# Editing a nanobody against a MutT/NUDIX family protein

The target, a MutT/NUDIX family protein: MTSKNRAALIIIDDSKILLVHRFKNGEEYYVFPGGGIEEGESVEDAATREAKEETGLDVTISKKIWENKNNDRIEYYFLVDKFSGELATEIGGPEQKTQSADNVYRLEWVVIDKIKDLKLLPEEIKLKLLKNYQSGSLV

The starting nanobody binder, numbered sequentially like the target: QVQLVESGGGLVQSGDSLRLSCTASGRTSDIALMGWYRQAPGKRRELVADISSSGNIDYADSVKGRFTISRDNTKDTVYLQMNSLKPEDTAVYYCNAVTRLSIRFYWGKGTQVTVSS

Modelled complex:
């Protein structure tokens, strides 16, 4: 069985990164904003669409910076060059309507130096983010 | 603690190949990522390629299709096969490793690659 490939965004403002903070079934963790790539949609178009849907922001993609193979899907990570607009007060798309005490989503600007102490998934991308931020290679 | 030792650099001509190796020693079981960065004079350090313990690989656009990263887990060694070398690839190449349980970054001392036209 295959699931849709995913486009996700690395949106950095100063020393902070925009993440989705989740509480789901008693578990607290963070993920990168993003979502599934639709049929006939380029990976770059999916990233721009998902940024608008998930965060409310209009983004300019700098480049596809990482890929992560997860079982039978590929997750593409896009470094954002610029963004504009106001951060959404609600996460868009189907997940917005499923919030409950056991399934909560929130957008947060998180100081990058603090993410090592957070459960940010996927872990391999968390490590790449920290590595490239510390080395000065993320710009 | 982890120590990284690079080898395989040298002076070659445009179009040649080189193979870099990086051997990790010390407390290597916690390594989650290994990879290669490079720095040319007057430029910032940039990612070339990395490989995770699960086999996920990333390349910089400038080397994709010409360079191949691979890993030998039995020797804690990562290789960078560099084909079709160009003068623009001239740089010091640094091995890097990241540990998972106590997130730490380790760097080798680097190995010089010089590509003449």
């Amino acid at each position: 069985m295959t699931s849709k490939n995913r486009a996700a965004l690395i949106i950095i403002d100063d020393s902070k990164i925009l993440l989705v903070h989740r509480f789901k079934n008693g578990e607290e963790y963070y993920v990168f904003p993003g979502g599934g790539i639709e049929e006939g949609e380029s990976v770059e178009d999916a990233a721009t669409r998902e940024a608008k849907e998930e965060t409310g922001l209009d983004v300019t993609i700098s480049k596809k910076i990482w890929e992560n193979k997860n079982n039978d899907r590929i997750e593409y990570y896009f470094l954002v060059d610029k963004f504009s607009g106001e951060l959404a007060t609600e996460i868009g798309g189907p997940e917005q309507k499923t919030q409950s005490a056991d399934n909560v989503y929130r957008l947060e600007w998180v100081v990058i130096d603090k993410i090592k102490d957070l459960k940010l998934l996927p872990e391999e991308i968390k490590l790449k983010l920290l590595k490239n931020y510390q080395s000065g290679s993320l710009v | 603690q982890v120590q990284l030792v690079e080898s395989g650099g040298g002076l070659v001509q445009s179009g040649d190949s080189l193979r870099l190796s990086c051997t990790a020693s010390g407390r290597t079981s916690d390594i989650a990522l290994m990879g290669w960065y490079r720095q040319a004079p007057g430029k910032r350090r940039e990612l070339v390629a990395d490989i995770s313990s699960s086999g996920n690989i990333d390349y910089a656009d400038s080397v994709k299709g010409r360079f191949t990263i691979s890993r030998d887990n039995t020797k804690d060694t990562v290789y960078l096969q560099m084909n079709s070398l160009k003068p623009e690839d001239t740089a010091v190449y640094y091995c890097n490793a990241v540990t998972r349980l106590s997130i730490r970054f380790y760097w080798g001392k680097g190995t010089q690659v010089t590509v003449s036209s």

All structures and binding outcomes here are computed predictions, not laboratory measurements.

## Step 1: L33F

If built, would the L33F variant beat the template (the best design so far, initially the starting nanobody)? Probably not; they are predicted to be about even.

In the binder's CDR1 loop, L33 rests against target L127 and K128. The larger phenylalanine also reaches target E124 and K131. Binder Y37 gains a hydrogen bond to K131 while N96 loses one, so gains and losses may cancel. The template stays.

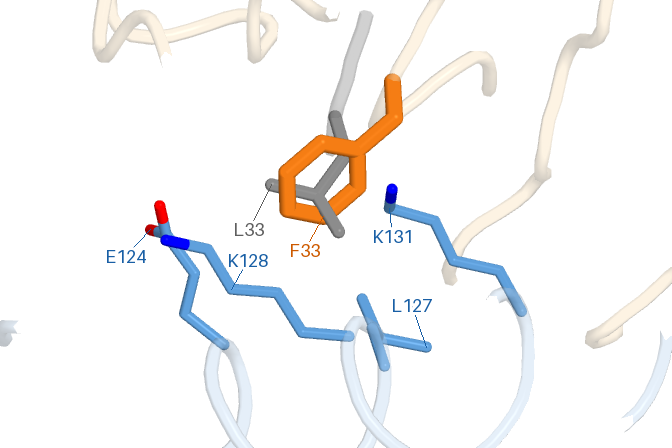
L33F beside target E124, L127, K128 and K131, with the old side chain gray, the new one orange and target residues blue. Dashes in these pictures mark polar contacts in a single prediction; the discussion ignores those that don't recur across predictions.

## Step 2: D58E

Is predicted binding lower or higher after D58E? Much lower.

In CDR2, D58 lies against target W66, hydrogen-bonds to E67's backbone and forms a salt bridge with K128. The variant has no reliable pose. Glutamate keeps the charge but is longer, suggesting that reach matters here.

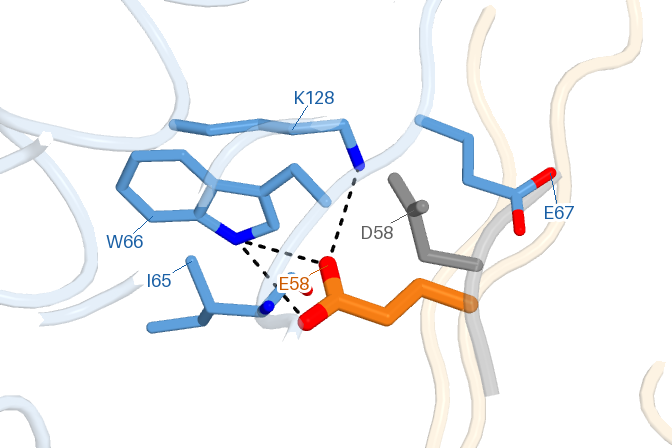
D58E near target W66, E67 and K128.

## Step 3: D50T, S54P, I103V

With D50T, S54P and I103V, does the binder hold on any differently? Yes, its predicted hold is far weaker.

In CDR2, D50 pairs with target K131 and S54 hydrogen-bonds to target E124. In CDR3, I103 nestles against target K116, L127 and L130. The edits remove a charge, a hydroxyl and some hydrophobic bulk. No dependable pose emerges, and no single edit can be blamed.

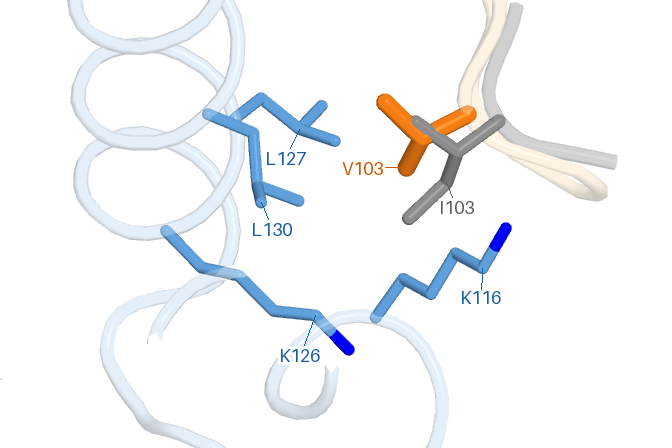
I103V on the template's pose, near target K116, L127 and L130.

## Step 4: L33R, D50Y, I103M

Would a variant with L33R, D50Y and I103M beat the template? Probably not; it is predicted to fall far short.

Arginine brings positive charge near target K128, tyrosine removes the acid facing target K131, and methionine reshapes the contact with target L127 and L130. Unfavorable charge around the lysines is plausible, but the pose is uncertain and the effects cannot be separated.

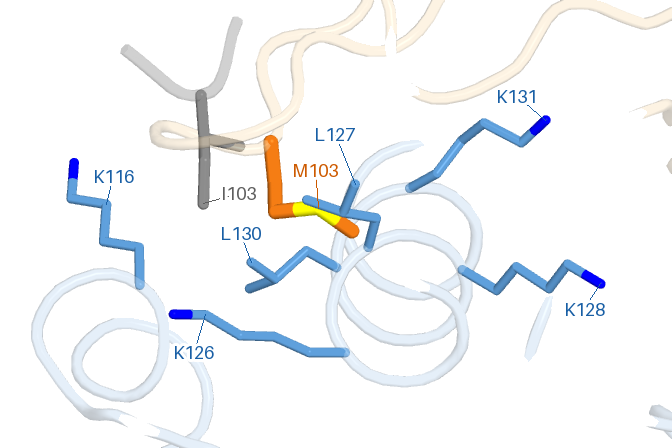
I103M on the template's pose, near target K116, L127 and L130.

## Step 5: N96Q

Does N96Q lower or raise predicted binding? It lowers it sharply.

N96, in CDR3, touches target K131 and hydrogen-bonds to it. Glutamine offers the same amide on a longer arm, yet yields no trustworthy pose. The extra length may not fit here.

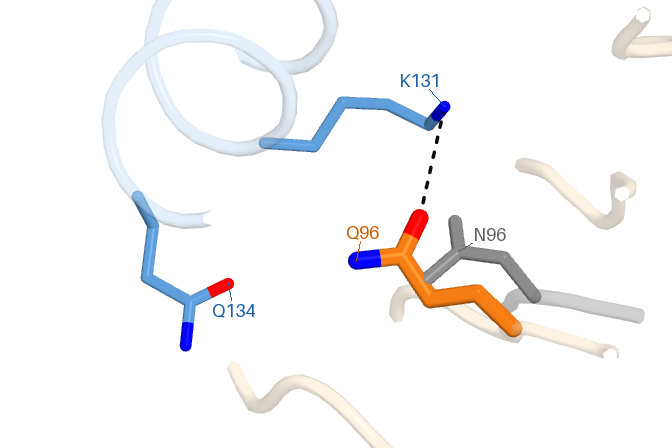
N96Q near target K131 and Q134.

## Step 6: N56E, D58N, I103L

Do N56E, D58N and I103L change the binder's hold? Yes, it is predicted to weaken greatly.

In CDR2, N56 hydrogen-bonds to target N68, E124 and the backbone of K69. Glutamate there could repel E124, D58N gives up the charge facing target K128, and I103L shifts a hydrophobic branch. Any could contribute, and the variant's placement is unresolved.

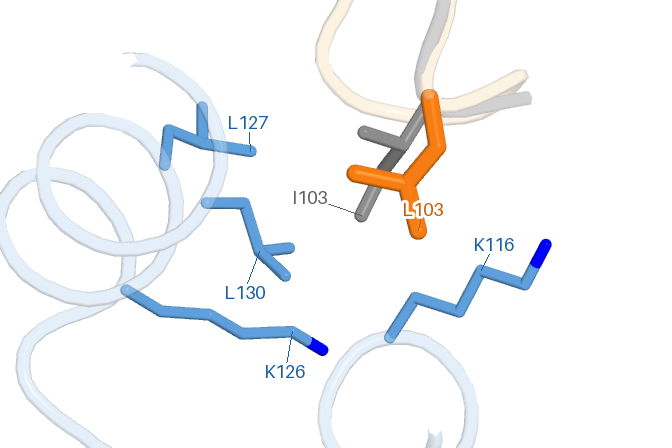
I103L on the template's pose, near target K116, L127 and L130.

## Step 7: L33V

Would the L33V variant outdo the template? Most likely, yes, by a large predicted margin.

Leucine touches target L127 and K128, whereas valine touches K128 and K131. Binder Y37 gains a hydrogen bond to K131, and the backbone of binder S54 gains one to target E124. The Y37 bond also appears with phenylalanine, so it is unlikely to be the whole explanation. A compact side chain may let its neighbors settle better. This variant becomes the template.

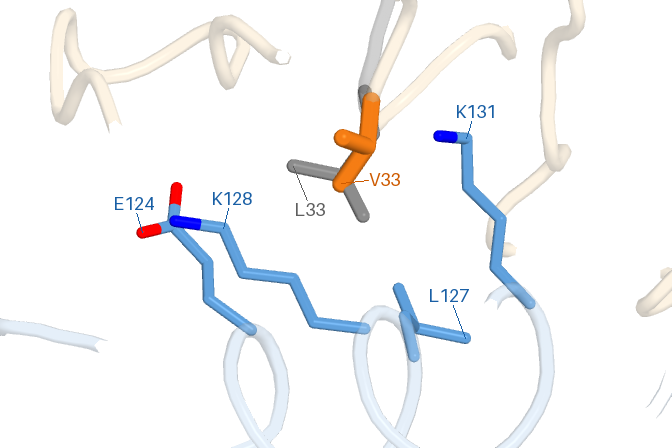
L33V near target E124, L127, K128 and K131.

## Step 8: L101A

Is predicted binding lower or higher after L101A? Neither; it is essentially the same.

Neither leucine nor alanine at this CDR3 position makes lasting contact with the target. Binder D50 loses a salt bridge to target K128 that the current template has, at no evident cost. The edit is not kept.

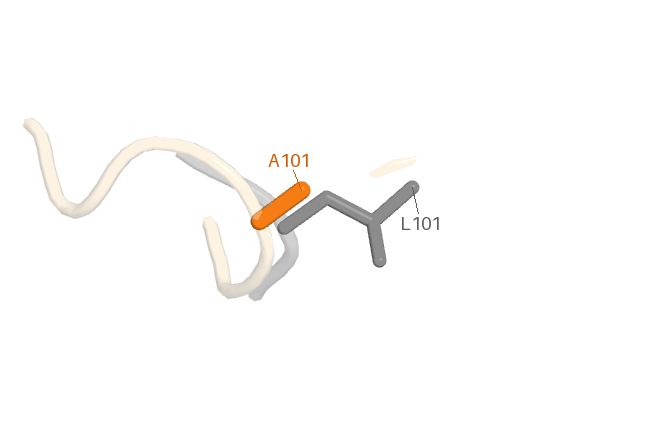
L101A, with no target residue close enough to show.

## Step 9: M34A, G35W, N56W

If we swap in M34A, G35W and N56W, does the hold change? Yes, it is predicted to loosen drastically.

In CDR1, M34 has no stable target contact and G35 only grazes target K131. Tryptophan could crowd that lysine, or disrupt N56's hydrogen bonds, while M34A may weaken the nanobody's core. With no convincing pose, these remain possibilities.

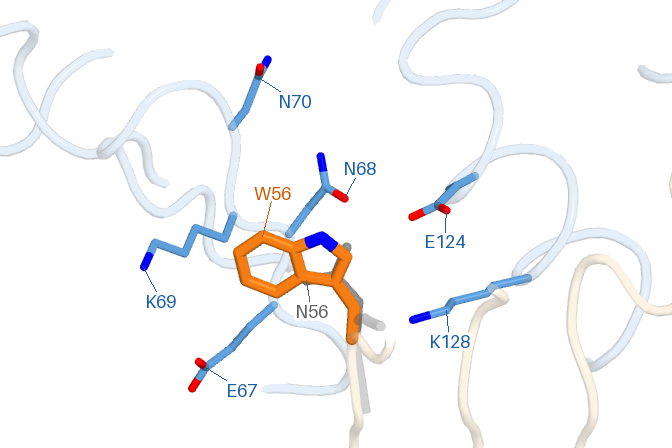
N56W on the template's pose, near target N68, K69 and E124.

## Step 10: D50F, S52D, N56G

Would D50F, S52D and N56G together beat the template? Probably not; predicted binding falls far below it.

Phenylalanine cannot reproduce D50's salt bridges to target K128 and K131, and glycine removes N56's amide. In CDR2, S52 hydrogen-bonds to target E124, so aspartate there could set acid against acid. The pose is unreliable, and no edit's share is known.

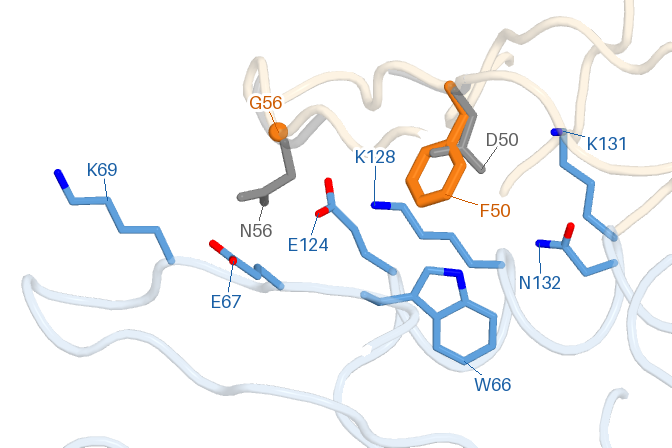
N56G and D50F on the template's pose, near target E124, K128 and K131.

## Step 11: S52A

Is predicted binding lower or higher after S52A? Higher.

Serine's hydrogen bond to target E124 gives way to simple packing by alanine. Binder R100 now touches target L127, while the D50 bridge to K128 and the S54 backbone bond to E124 disappear. The hydroxyl seems dispensable, perhaps because binder S54 and N56 still hydrogen-bond to E124. S52A joins L33V in the template.

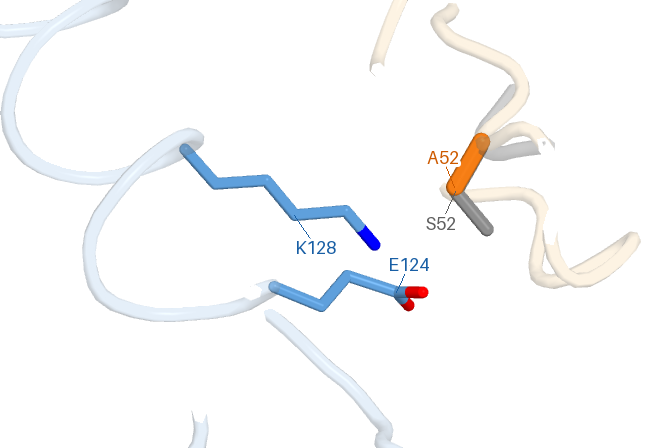
S52A near target E124 and K128.

## Step 12: D58P

With D58P, does the binder hold on any differently? Yes, its predicted hold is much poorer.

Proline cannot pair with target K128 or reproduce the hydrogen bond to E67's backbone, and it constrains the binder's chain. No credible pose results. Together with D58E, this suggests that both aspartate's chemistry and its length matter.

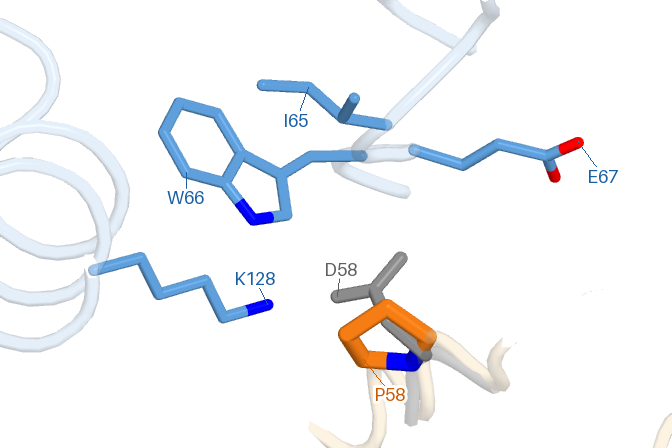
D58P on the template's pose, near target W66, E67 and K128.

## Step 13: S53D, L101R, R104D

Would a variant with S53D, L101R and R104D beat the template? Most likely, yes; it is predicted to bind better.

Position 53 in CDR2 and positions 101 and 104 in CDR3 make no persistent target contact before or after, so contacts do not explain the gain. A more negative net charge might suit the lysine-rich site, but no edit can be credited individually. All three enter the template.

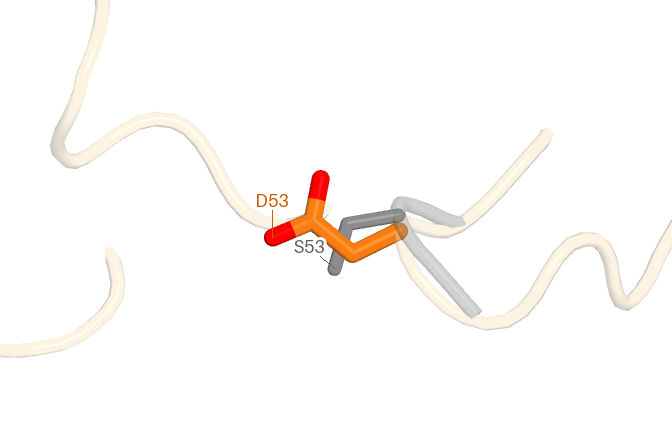
S53D, with no target residue close enough to show.

## Step 14: N56Y, V98D, I103L

Is predicted binding lower or higher after N56Y, V98D and I103L? Far lower.

V98, in CDR3, sits against target L127 and K131, so aspartate could bury a charge beside a leucine. Tyrosine replaces N56's compact amide, and leucine alters I103's shape. The variant cannot be placed with confidence, and the cause is unresolved.

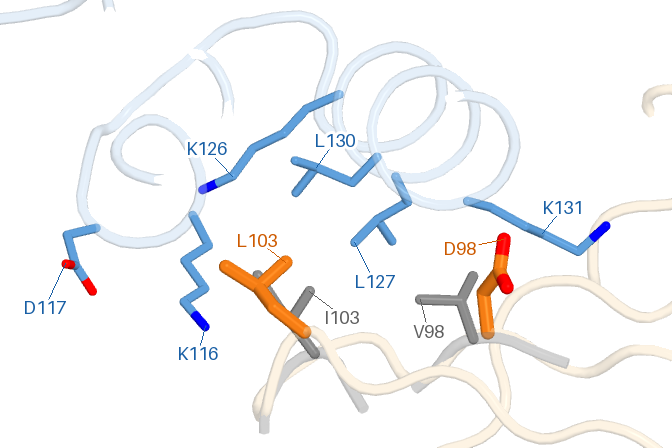
I103L and V98D on the template's pose, near target L127, L130 and K131.

## Step 15: D50A, N56L, N96F

Do D50A, N56L and N96F change the binder's hold? Yes, it is predicted to weaken severely.

All three replace polar side chains with nonpolar ones. Target K131 would lose its partners D50 and N96, and target N68 and E124 would lose N56's amide. Stranded polar groups may explain the drop, though no firm pose confirms it. The template stays.

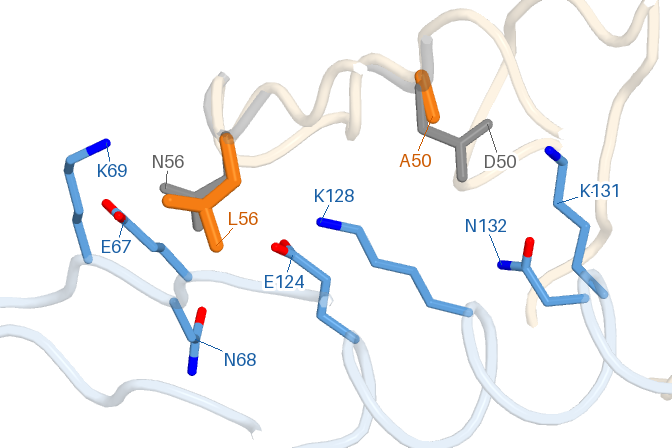
N56L and D50A on the template's pose, near target N68, E124 and K131.

## What this target wants

The best design comes from step 13 and carries L33V, S52A, S53D, L101R and R104D. It has a confidently modelled interface and is predicted to bind far better than the start.

Its sequence: QVQLVESGGGLVQSGDSLRLSCTASGRTSDIAVMGWYRQAPGKRRELVADIADSGNIDYADSVKGRFTISRDNTKDTVYLQMNSLKPEDTAVYYCNAVTRRSIDFYWGKGTQVTVSS

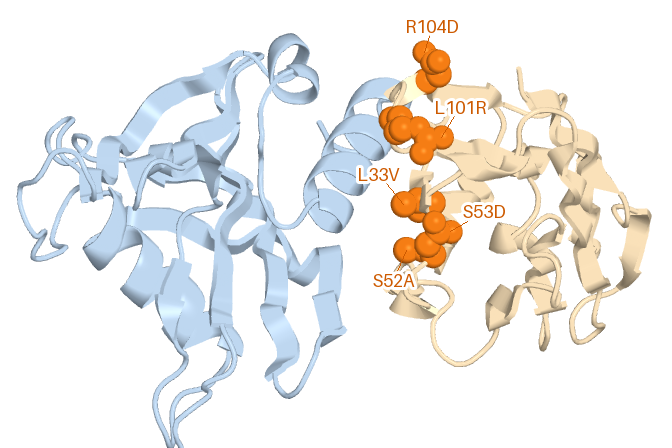
The final complex, with the target pale blue, the binder pale orange and changed side chains as orange spheres.

The predictions favor short polar partners for the target's charged residues: binder D58 for K128, D50 and N96 for K131, and S54 and N56 for E124. Between them, small nonpolar side chains do best, with valine at binder position 33 and alanine at 52.

Binder V98, I103 and F105 cover the helical patch around target L127, L130 and K131, which appears suited to hydrophobic side chains. At the edges, binder R100 pairs with target E123, while framework residues Y37, R44 and W107 hold the target's C-terminal stretch.

The predictions argue against lengthening D58 or N96, or putting proline at 58. Every variant altering binder D50, N56 or I103 also fares badly, but always alongside other edits, so keeping those residues is a precaution rather than a demonstrated requirement.